Side-chain swaps in an antibody Fv against a Polyporales DRBM domain-containing protein

The target, a DRBM domain-containing protein from Polyporales: MTRYAVELNNYLQRQGQLHALHWGEEHIGPAGKKEWKVTCNINGEVKGVGISAQKGAAKDLAAKEAMANLGLTIG

The starting Fv, with heavy (HC) and light (LC) chains each numbered sequentially: VH: EVQLVQSGAEVKKPGESLKISCKGSGYTFTKYFIGWVRQMPGKGLEWMGIINPYNSNTRYSPSFQGQVTISADKSITTAYLQWSSLKASDTAMYYCARDVFGGGMDYWGQGTLVTVSS VL: DIVMTQTPLSSPVTLGQPASISCRSSQSLNENTIFITLSWLQQRPGQPPRLLIYDVSKRASGVPDRFSGSGAGTDFTLKISRVEAEDVGVYYCMQGYELPRTFGGGTKVEIK

Structure prediction before any mutation:
Amino acid sequence: MTRYAVELNNYLQRQGQLHALHWGEEHIGPAGKKEWKVTCNINGEVKGVGISAQKGAAKDLAAKEAMANLGLTIG
Amino acid sequence: EVQLVQSGAEVKKPGESLKISCKGSGYTFTKYFIGWVRQMPGKGLEWMGIINPYNSNTRYSPSFQGQVTISADKSITTAYLQWSSLKASDTAMYYCARDVFGGGMDYWGQGTLVTVSS
Amino acid sequence: DIVMTQTPLSSPVTLGQPASISCRSSQSLNENTIFITLSWLQQRPGQPPRLLIYDVSKRASGVPDRFSGSGAGTDFTLKISRVEAEDVGVYYCMQGYELPRTFGGGTKVEIK
Repeated sequence: MTRYAVELNNYLQRQGQLHALHWGEEHIGPAGKKEWKVTCNINGEVKGVGISAQKGAAKDLAAKEAMANLGLTIG
Repeated sequence: EVQLVQSGAEVKKPGESLKISCKGSGYTFTKYFIGWVRQMPGKGLEWMGIINPYNSNTRYSPSFQGQVTISADKSITTAYLQWSSLKASDTAMYYCARDVFGGGMDYWGQGTLVTVSS
Repeated sequence: DIVMTQTPLSSPVTLGQPASISCRSSQSLNENTIFITLSWLQQRPGQPPRLLIYDVSKRASGVPDRFSGSGAGTDFTLKISRVEAEDVGVYYCMQGYELPRTFGGGTKVEIK
């Protein structure tokens, strides 16, 4: 299981820049089919968005997109 | 086009104050960090510190903590490096650079030469 | 602080021949992380530094493909496959793993 949100958090902490990171969470969709929409915000700008039935999965999708948009290469 | 334009060369005496500037253009200033780098004559590069212009959070290299002040004014897209009392050993070229969250320093200013002599 | 050690200090090279520059970190740059943030800068005489390589091996925009980067852990290499006159200058590695960021001591490439 990839833990992109944990990896991004730990990376920014090593950079002394964890204060730049904020998560937005929203439960969306019709009753009976709700999903989580998670946004990864850096310096007040949305850098990644993830949508999934599970909040943790949505968060990791958002983190993965944010890492790419920050120019961080996953080795 | 991304540009970082620094203030002009300075000739100062020991004990004087100085504030040099780095103006960013061609990008959203608050979305990237600004780092400062010293290069003493004939020497390599030394990382001095970094500022997040969005919220003014600032971090210094231990070698420069308490020696300089890094600041920014996001309303005019400008970062600053400042000394309250210059020493002859502060004679160097000073660069600002845009820092991409540790992924590199992708755009550099042209440098500001600071000369401190009696 | 992570110490970055570059070798050689000077690399005189015949025009058209390869050059190889080594950078060694005092600790692993990919310990417990999926990121490897090691970059290479070029400083031509009288000019500010310029980003050549980021994330170990990715060329910055406008950098010719004769420049390549590689490495992992504590050992990183910049290669110039065929040195040209415009490649004269000092090359620095920089770690982006943590703050403070630290540079290698530099390697001067010159034509002999």

All structures and binding changes here were computed by a model, and none was measured.

1. LC Tyr97Trp reduced predicted binding relative to the starting design. The tyrosine had rested against target Arg14, with its backbone hydrogen-bonded to Arg14 and Gln15. The variant could not be placed reliably on the target, so contacts could not explain the drop.

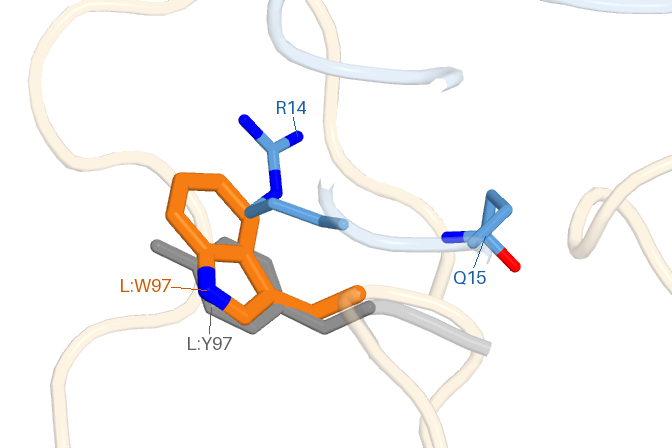
LC Tyr97Trp, with the old side chain in gray, the new one in orange and target Arg14 and Gln15 in blue. Only one of the repeated predictions is pictured each time, with dashes for its possible hydrogen bonds; the description keeps to bonds found in a majority of the models.

2. HC Asn57Gln with LC Glu98His/Arg101Asn scored far below the start. The original residues had touched target His19, leaned on Arg14 and hydrogen-bonded to Gln15, respectively. No dependable complex emerged, and no single swap could be blamed.

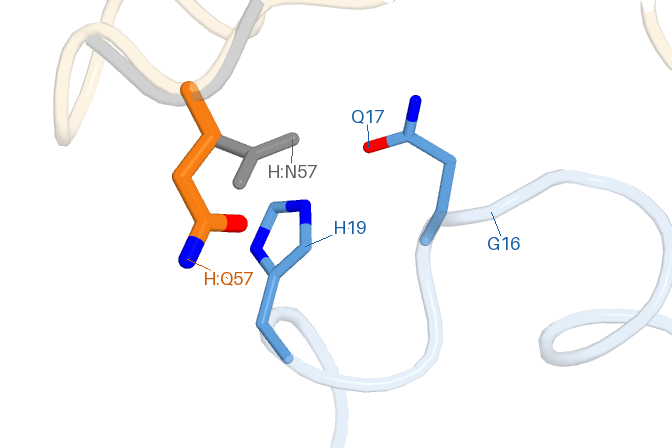
HC Asn57Gln, overlaid on the earlier pose, with target Gly16, Gln17 and His19.

3. With HC Lys31Asn and LC Leu99Tyr, predicted affinity fell sharply. The lysine had formed a salt bridge with target Glu45, while the leucine lay against Gln15 and bonded backbone to backbone with Arg14. Losing the charge pair plausibly hurt, but the new geometry was uncertain.

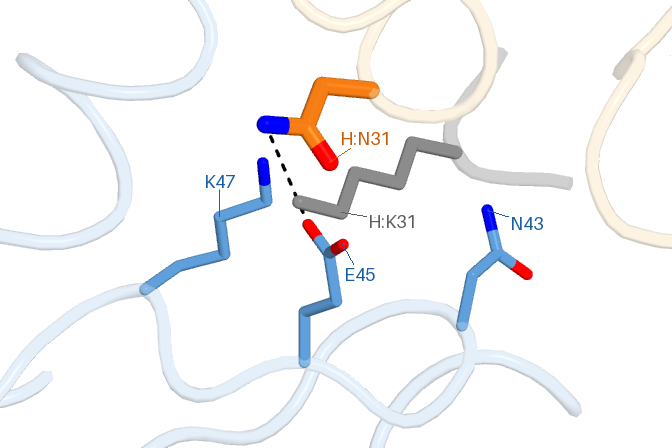
HC Lys31Asn near target Asn43, Glu45 and Lys47.

4. LC Phe35Arg left predicted binding about unchanged and was not kept. The ring had nestled among target Glu7, Tyr11, Met67 and Leu72, whereas arginine only grazed Leu72. The contacts did not explain why giving up that packing cost so little.

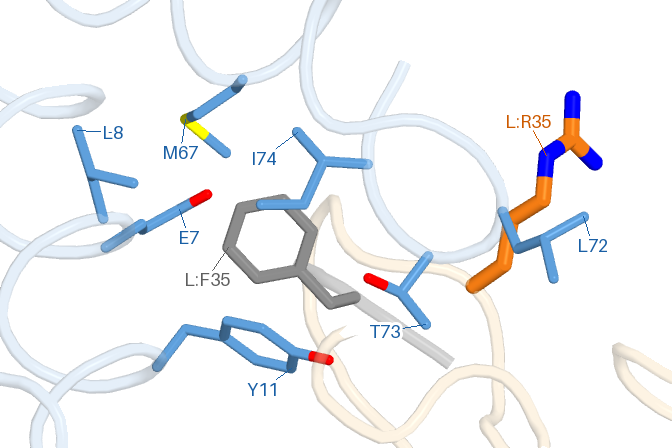
LC Phe35Arg among target Glu7, Tyr11, Met67 and Leu72.

5. HC Val100Thr/Gly104Tyr with LC Tyr97Trp came out ahead in the prediction and became the best design so far. The tryptophan kept the tyrosine's contacts, and the new HC residues hardly reached the target. Between them, however, HC Phe101 gained packing on target Asn43, and the backbones of HC Gly102 and Gly103 gained hydrogen bonds to target Leu70 and Tyr11. This suggested a better-seated CDR-H3 loop, without singling out any swap.

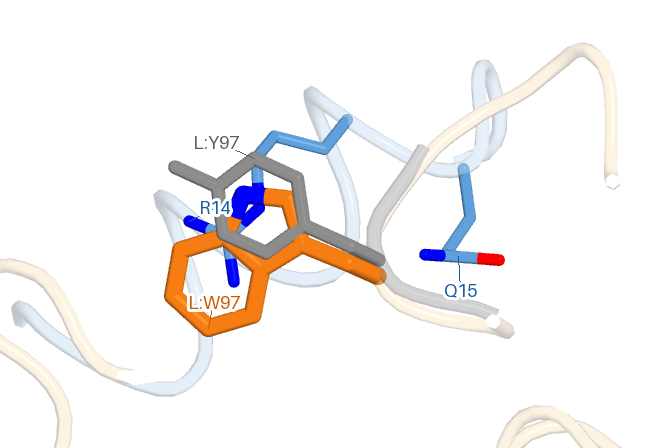
LC Tyr97Trp beside target Arg14 and Gln15.

6. HC Lys31Asp/Phe33Trp/Tyr104Pro was predicted to bind much more weakly than the best design so far, and gave no trustworthy structure. Aspartate may have repelled target Glu45, the lysine's former partner. Tryptophan may also have crowded target Gln17, where the phenylalanine had packed, or proline may have distorted CDR-H3.

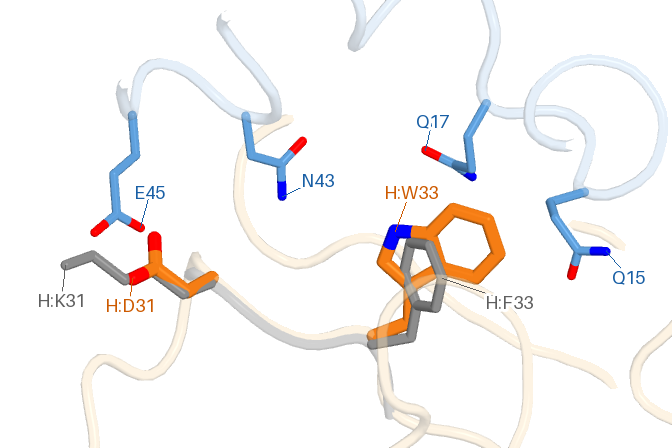
HC Lys31Asp/Phe33Trp, overlaid on the earlier pose, with target Gln17, Asn43 and Glu45.

7. LC Glu31Lys/Thr33Ser/Leu99Gln scored about level with the best design so far, which stayed in place. Neither residue at LC 31 engaged the target steadily, and serine lost threonine's hydrogen bond to target Glu7. Glutamine preserved both the backbone bond to target Arg14 and the packing on Gln15, so leucine seemed replaceable.

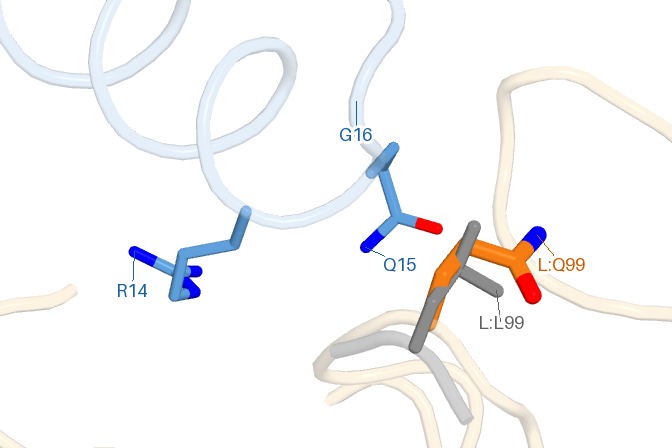
LC Leu99Gln beside target Arg14, Gln15 and Gly16.

8. HC Gly102Glu with LC Asp55Gly/Arg101His lowered predicted affinity. Glutamate lay against target Leu70, Gly71 and Leu72 but lacked glycine's backbone bond to Leu70. Removing the LC aspartate erased its hydrogen bonds and packing with target Thr73. Either loss could have mattered, while histidine maintained the bond to target Gln15.

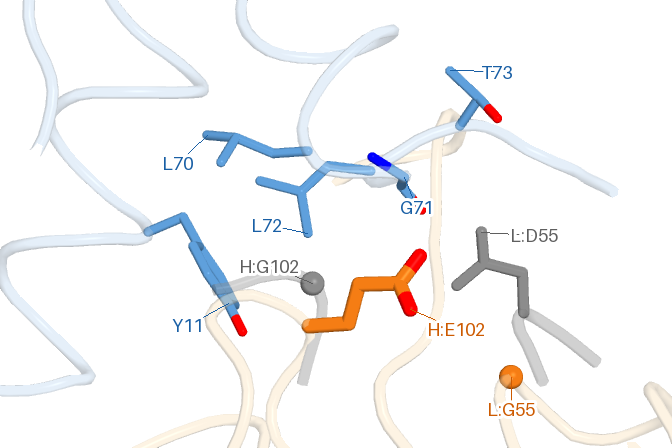
HC Gly102Glu and LC Asp55Gly with target Tyr11 and Leu70 through Thr73.

9. HC Thr100Val/Tyr104Phe with LC Thr33Ser came out behind in the prediction. The swapped positions behaved much as before, and this time serine held the bond to target Glu7. Elsewhere, HC Phe101 lost its packing on target Leu12, as did LC Thr37 on target Tyr11, hinting at an indirect effect on the loops.

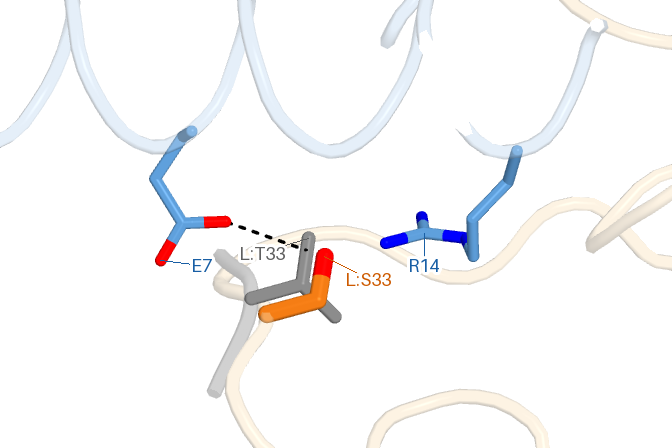
LC Thr33Ser near target Glu7 and Arg14.

10. For HC Asn52Ser/Gly102Gln with LC Phe35Trp, predicted binding was reduced. The shorter serine lost asparagine's hydrogen bonds to target Gln17 and Asn43. Glutamine still bonded to the backbone of target Leu70, and tryptophan kept Tyr11 and Leu72 but lost Met67. The salt bridge from HC Lys31 also disappeared, and new hydrogen bonds from HC Tyr54 and Asn57 apparently did not compensate.

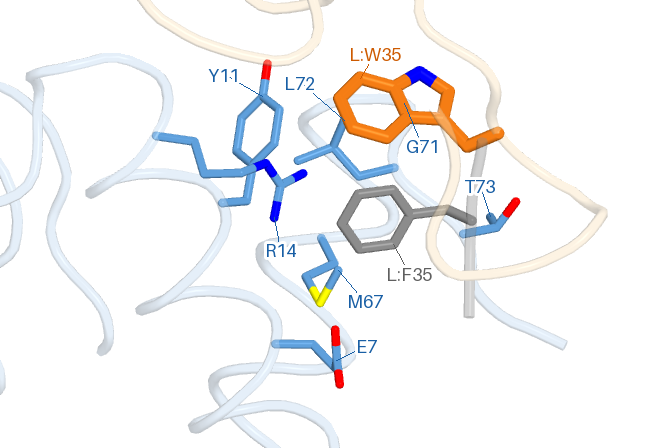
LC Phe35Trp among target Tyr11, Met67 and Leu72.

11. LC Leu99Tyr, now alone, scored below the best design so far. Tyrosine still touched target Gln15, but the backbone bond to Arg14 was gone, as was the packing of neighboring LC Glu98 on that arginine. Since leucine and glutamine both supported the bond, the bulky ring probably displaced this stretch of CDR-L3.

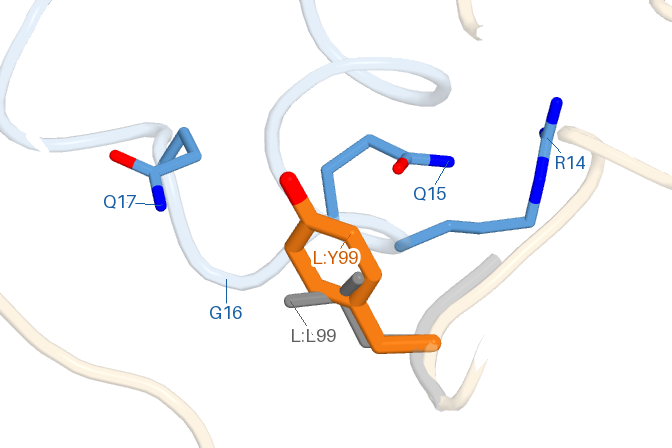
LC Leu99Tyr beside target Arg14 through Gln17.

12. HC Phe33Trp/Asn57Asp/Gly102Thr was predicted to bind more weakly. Tryptophan retained the packing on target Gln17, but aspartate gave up asparagine's bond to Gln17 and most of its contact with His19. Threonine traded the backbone bond to target Leu70 for packing on Gly71 and Leu72. HC Thr30, Asn52 and Phe101 also lost their hold on target Asn43, leaving several possible causes.

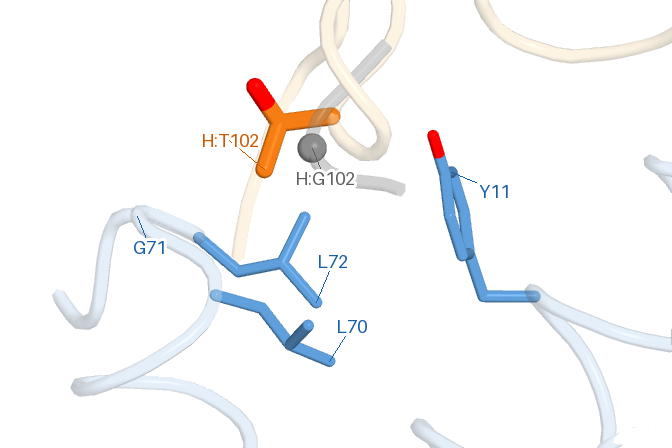
HC Gly102Thr near target Tyr11, Leu70, Gly71 and Leu72.

13. With LC Thr33Glu, predicted affinity rose, and the swap was carried forward. Threonine had hydrogen-bonded to target Glu7, whereas glutamate found no lasting partner, although adjacent LC Asn32 now settled against Glu7. A shift in CDR-L1 or longer-range attraction to target arginines might have helped, but the contacts gave no clear explanation.

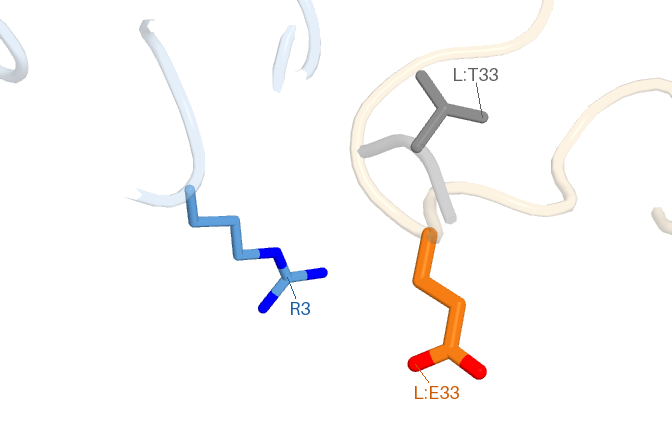
LC Thr33Glu near target Arg3, with the old binder overlaid on the new pose.

14. HC Phe101Ser greatly reduced predicted binding. The phenylalanine had sat among target Leu12, Gln17, Ile42, Asn43 and Leu70, with its backbone bonded to Tyr11. The serine variant had no well-defined placement, probably because a small polar side chain could not fill this largely hydrophobic pocket.

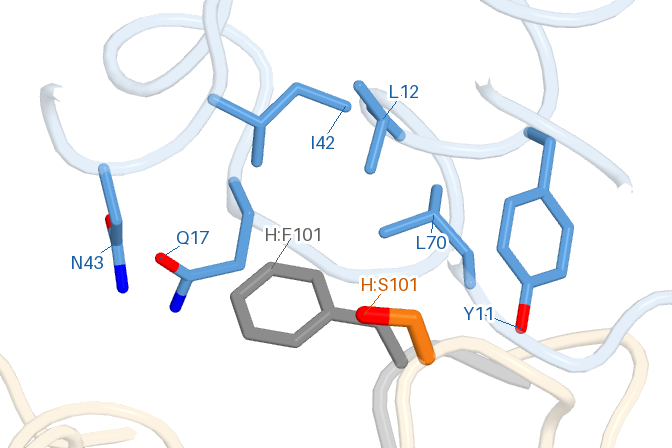
HC Phe101Ser, overlaid on the earlier pose, with target Tyr11, Leu12, Ile42 and Leu70.

15. HC Asn52Thr/Phe101Lys fell far behind in the prediction, with no reliable complex to inspect. Lysine had more length than serine, but would presumably have brought a charge into the pocket the ring had filled. Replacing the asparagine also put its bonds to target Gln17 and Asn43 at risk.

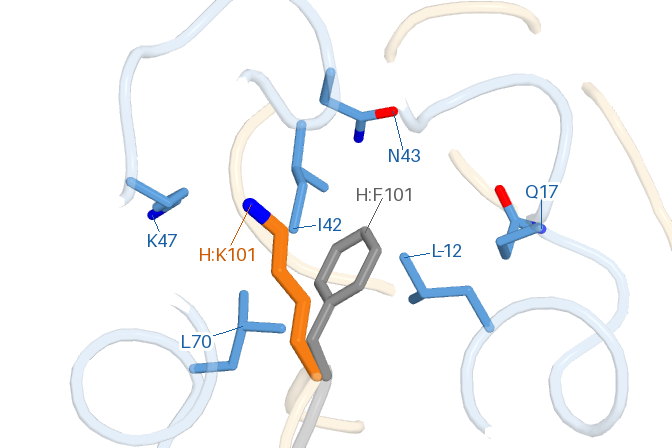
HC Phe101Lys, overlaid on the earlier pose, with target Leu12, Ile42, Asn43 and Leu70.

16. HC Phe33Ile with LC Asp55Thr improved predicted binding, and both swaps were kept. Isoleucine rested on target Gln17 as phenylalanine had. Threonine exchanged aspartate's hydrogen bonds to target Thr73 for one to the Gly71 backbone, and packed against Ile74 as well as Thr73. Its hydroxyl and methyl groups may have suited this partly nonpolar stretch, though neither swap was tried alone. LC Asn32 also gained a bond to target Glu7.

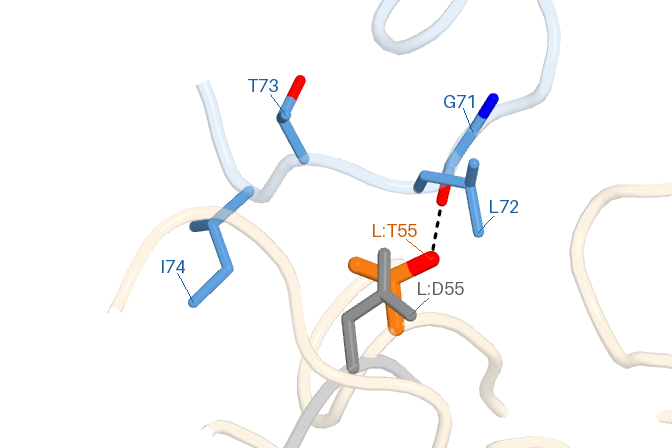
LC Asp55Thr beside target Gly71 through Ile74.

17. LC Phe35Ser/Gly96Tyr made little difference to predicted affinity and was not adopted. Serine replaced the ring's broad packing with a hydrogen bond to the backbone of target Leu72. Tyrosine kept glycine's backbone bond to target Gln15. New HC contacts with target His19 and Tyr11 may have offset the lost packing.

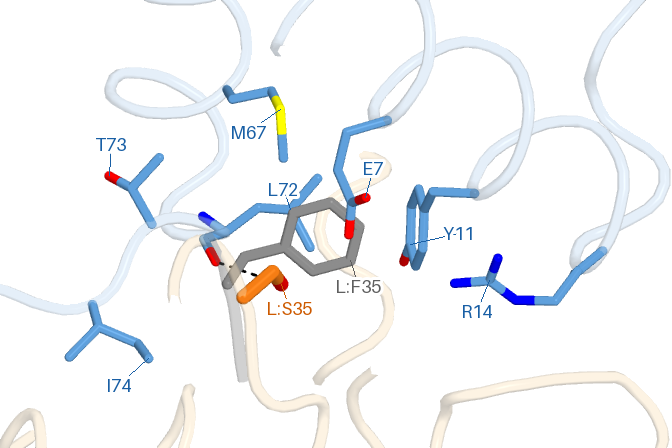
LC Phe35Ser among target Glu7, Tyr11, Met67 and Leu72.

18. HC Gly102Met scored below the best design so far. Glycine had by then only brushed target Tyr11, Leu70 and Leu72. Methionine packed against Leu70 and Gly71, but HC Phe101 lost its own contact with Leu70, and LC Asn32 let go of target Glu7. The added side chain seemed to compete with the neighboring ring.

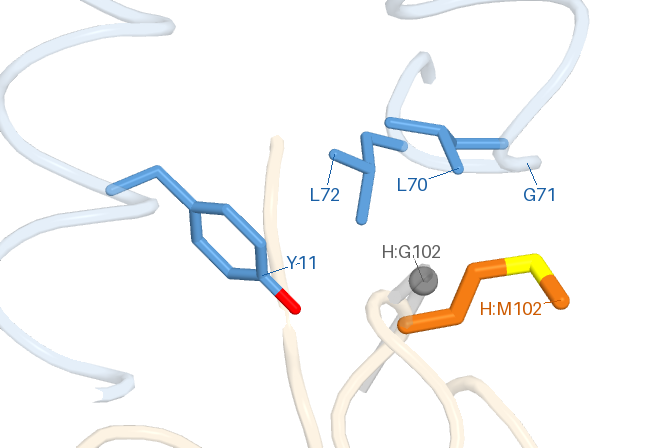
HC Gly102Met near target Tyr11, Leu70, Gly71 and Leu72.

The best design overall was variant 16, carrying HC Phe33Ile/Val100Thr/Gly104Tyr and LC Thr33Glu/Asp55Thr/Tyr97Trp. Its interface was modelled with confidence, and it was predicted to bind far more tightly than the start.

Final sequence: VH: EVQLVQSGAEVKKPGESLKISCKGSGYTFTKYIIGWVRQMPGKGLEWMGIINPYNSNTRYSPSFQGQVTISADKSITTAYLQWSSLKASDTAMYYCARDTFGGYMDYWGQGTLVTVSS VL: DIVMTQTPLSSPVTLGQPASISCRSSQSLNENEIFITLSWLQQRPGQPPRLLIYTVSKRASGVPDRFSGSGAGTDFTLKISRVEAEDVGVYYCMQGWELPRTFGGGTKVEIK

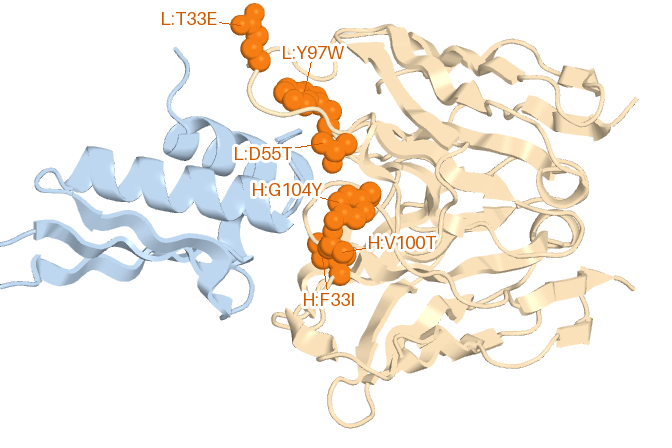
The final complex, with the target in pale blue, the binder in pale orange and side chains changed from the start as orange spheres.

Above all, the predictions favored a large hydrophobic ring at HC 101, against target Ile42 and Leu70, over a small polar or charged residue. They also favored glycine at HC 102: every variant with a side chain there fell behind, although only methionine was tried alone. Lysine at HC 31, facing target Glu45, and asparagine at HC 52, bridging target Gln17 and Asn43, looked worth keeping on the evidence of combined swaps.

On the light chain, the predictions favored preserving the backbone bonds from CDR-L3 to target Arg14 and Gln15, with leucine or glutamine at LC 99 and tyrosine avoided there. Glutamate at LC 33 was the only swap to improve predicted binding alone. Threonine at LC 55 helped in company with isoleucine at HC 33, and HC Thr100, HC Tyr104 and LC Trp97 were likewise favored as a set. LC Phe35, despite its extensive packing, could be replaced at little predicted cost.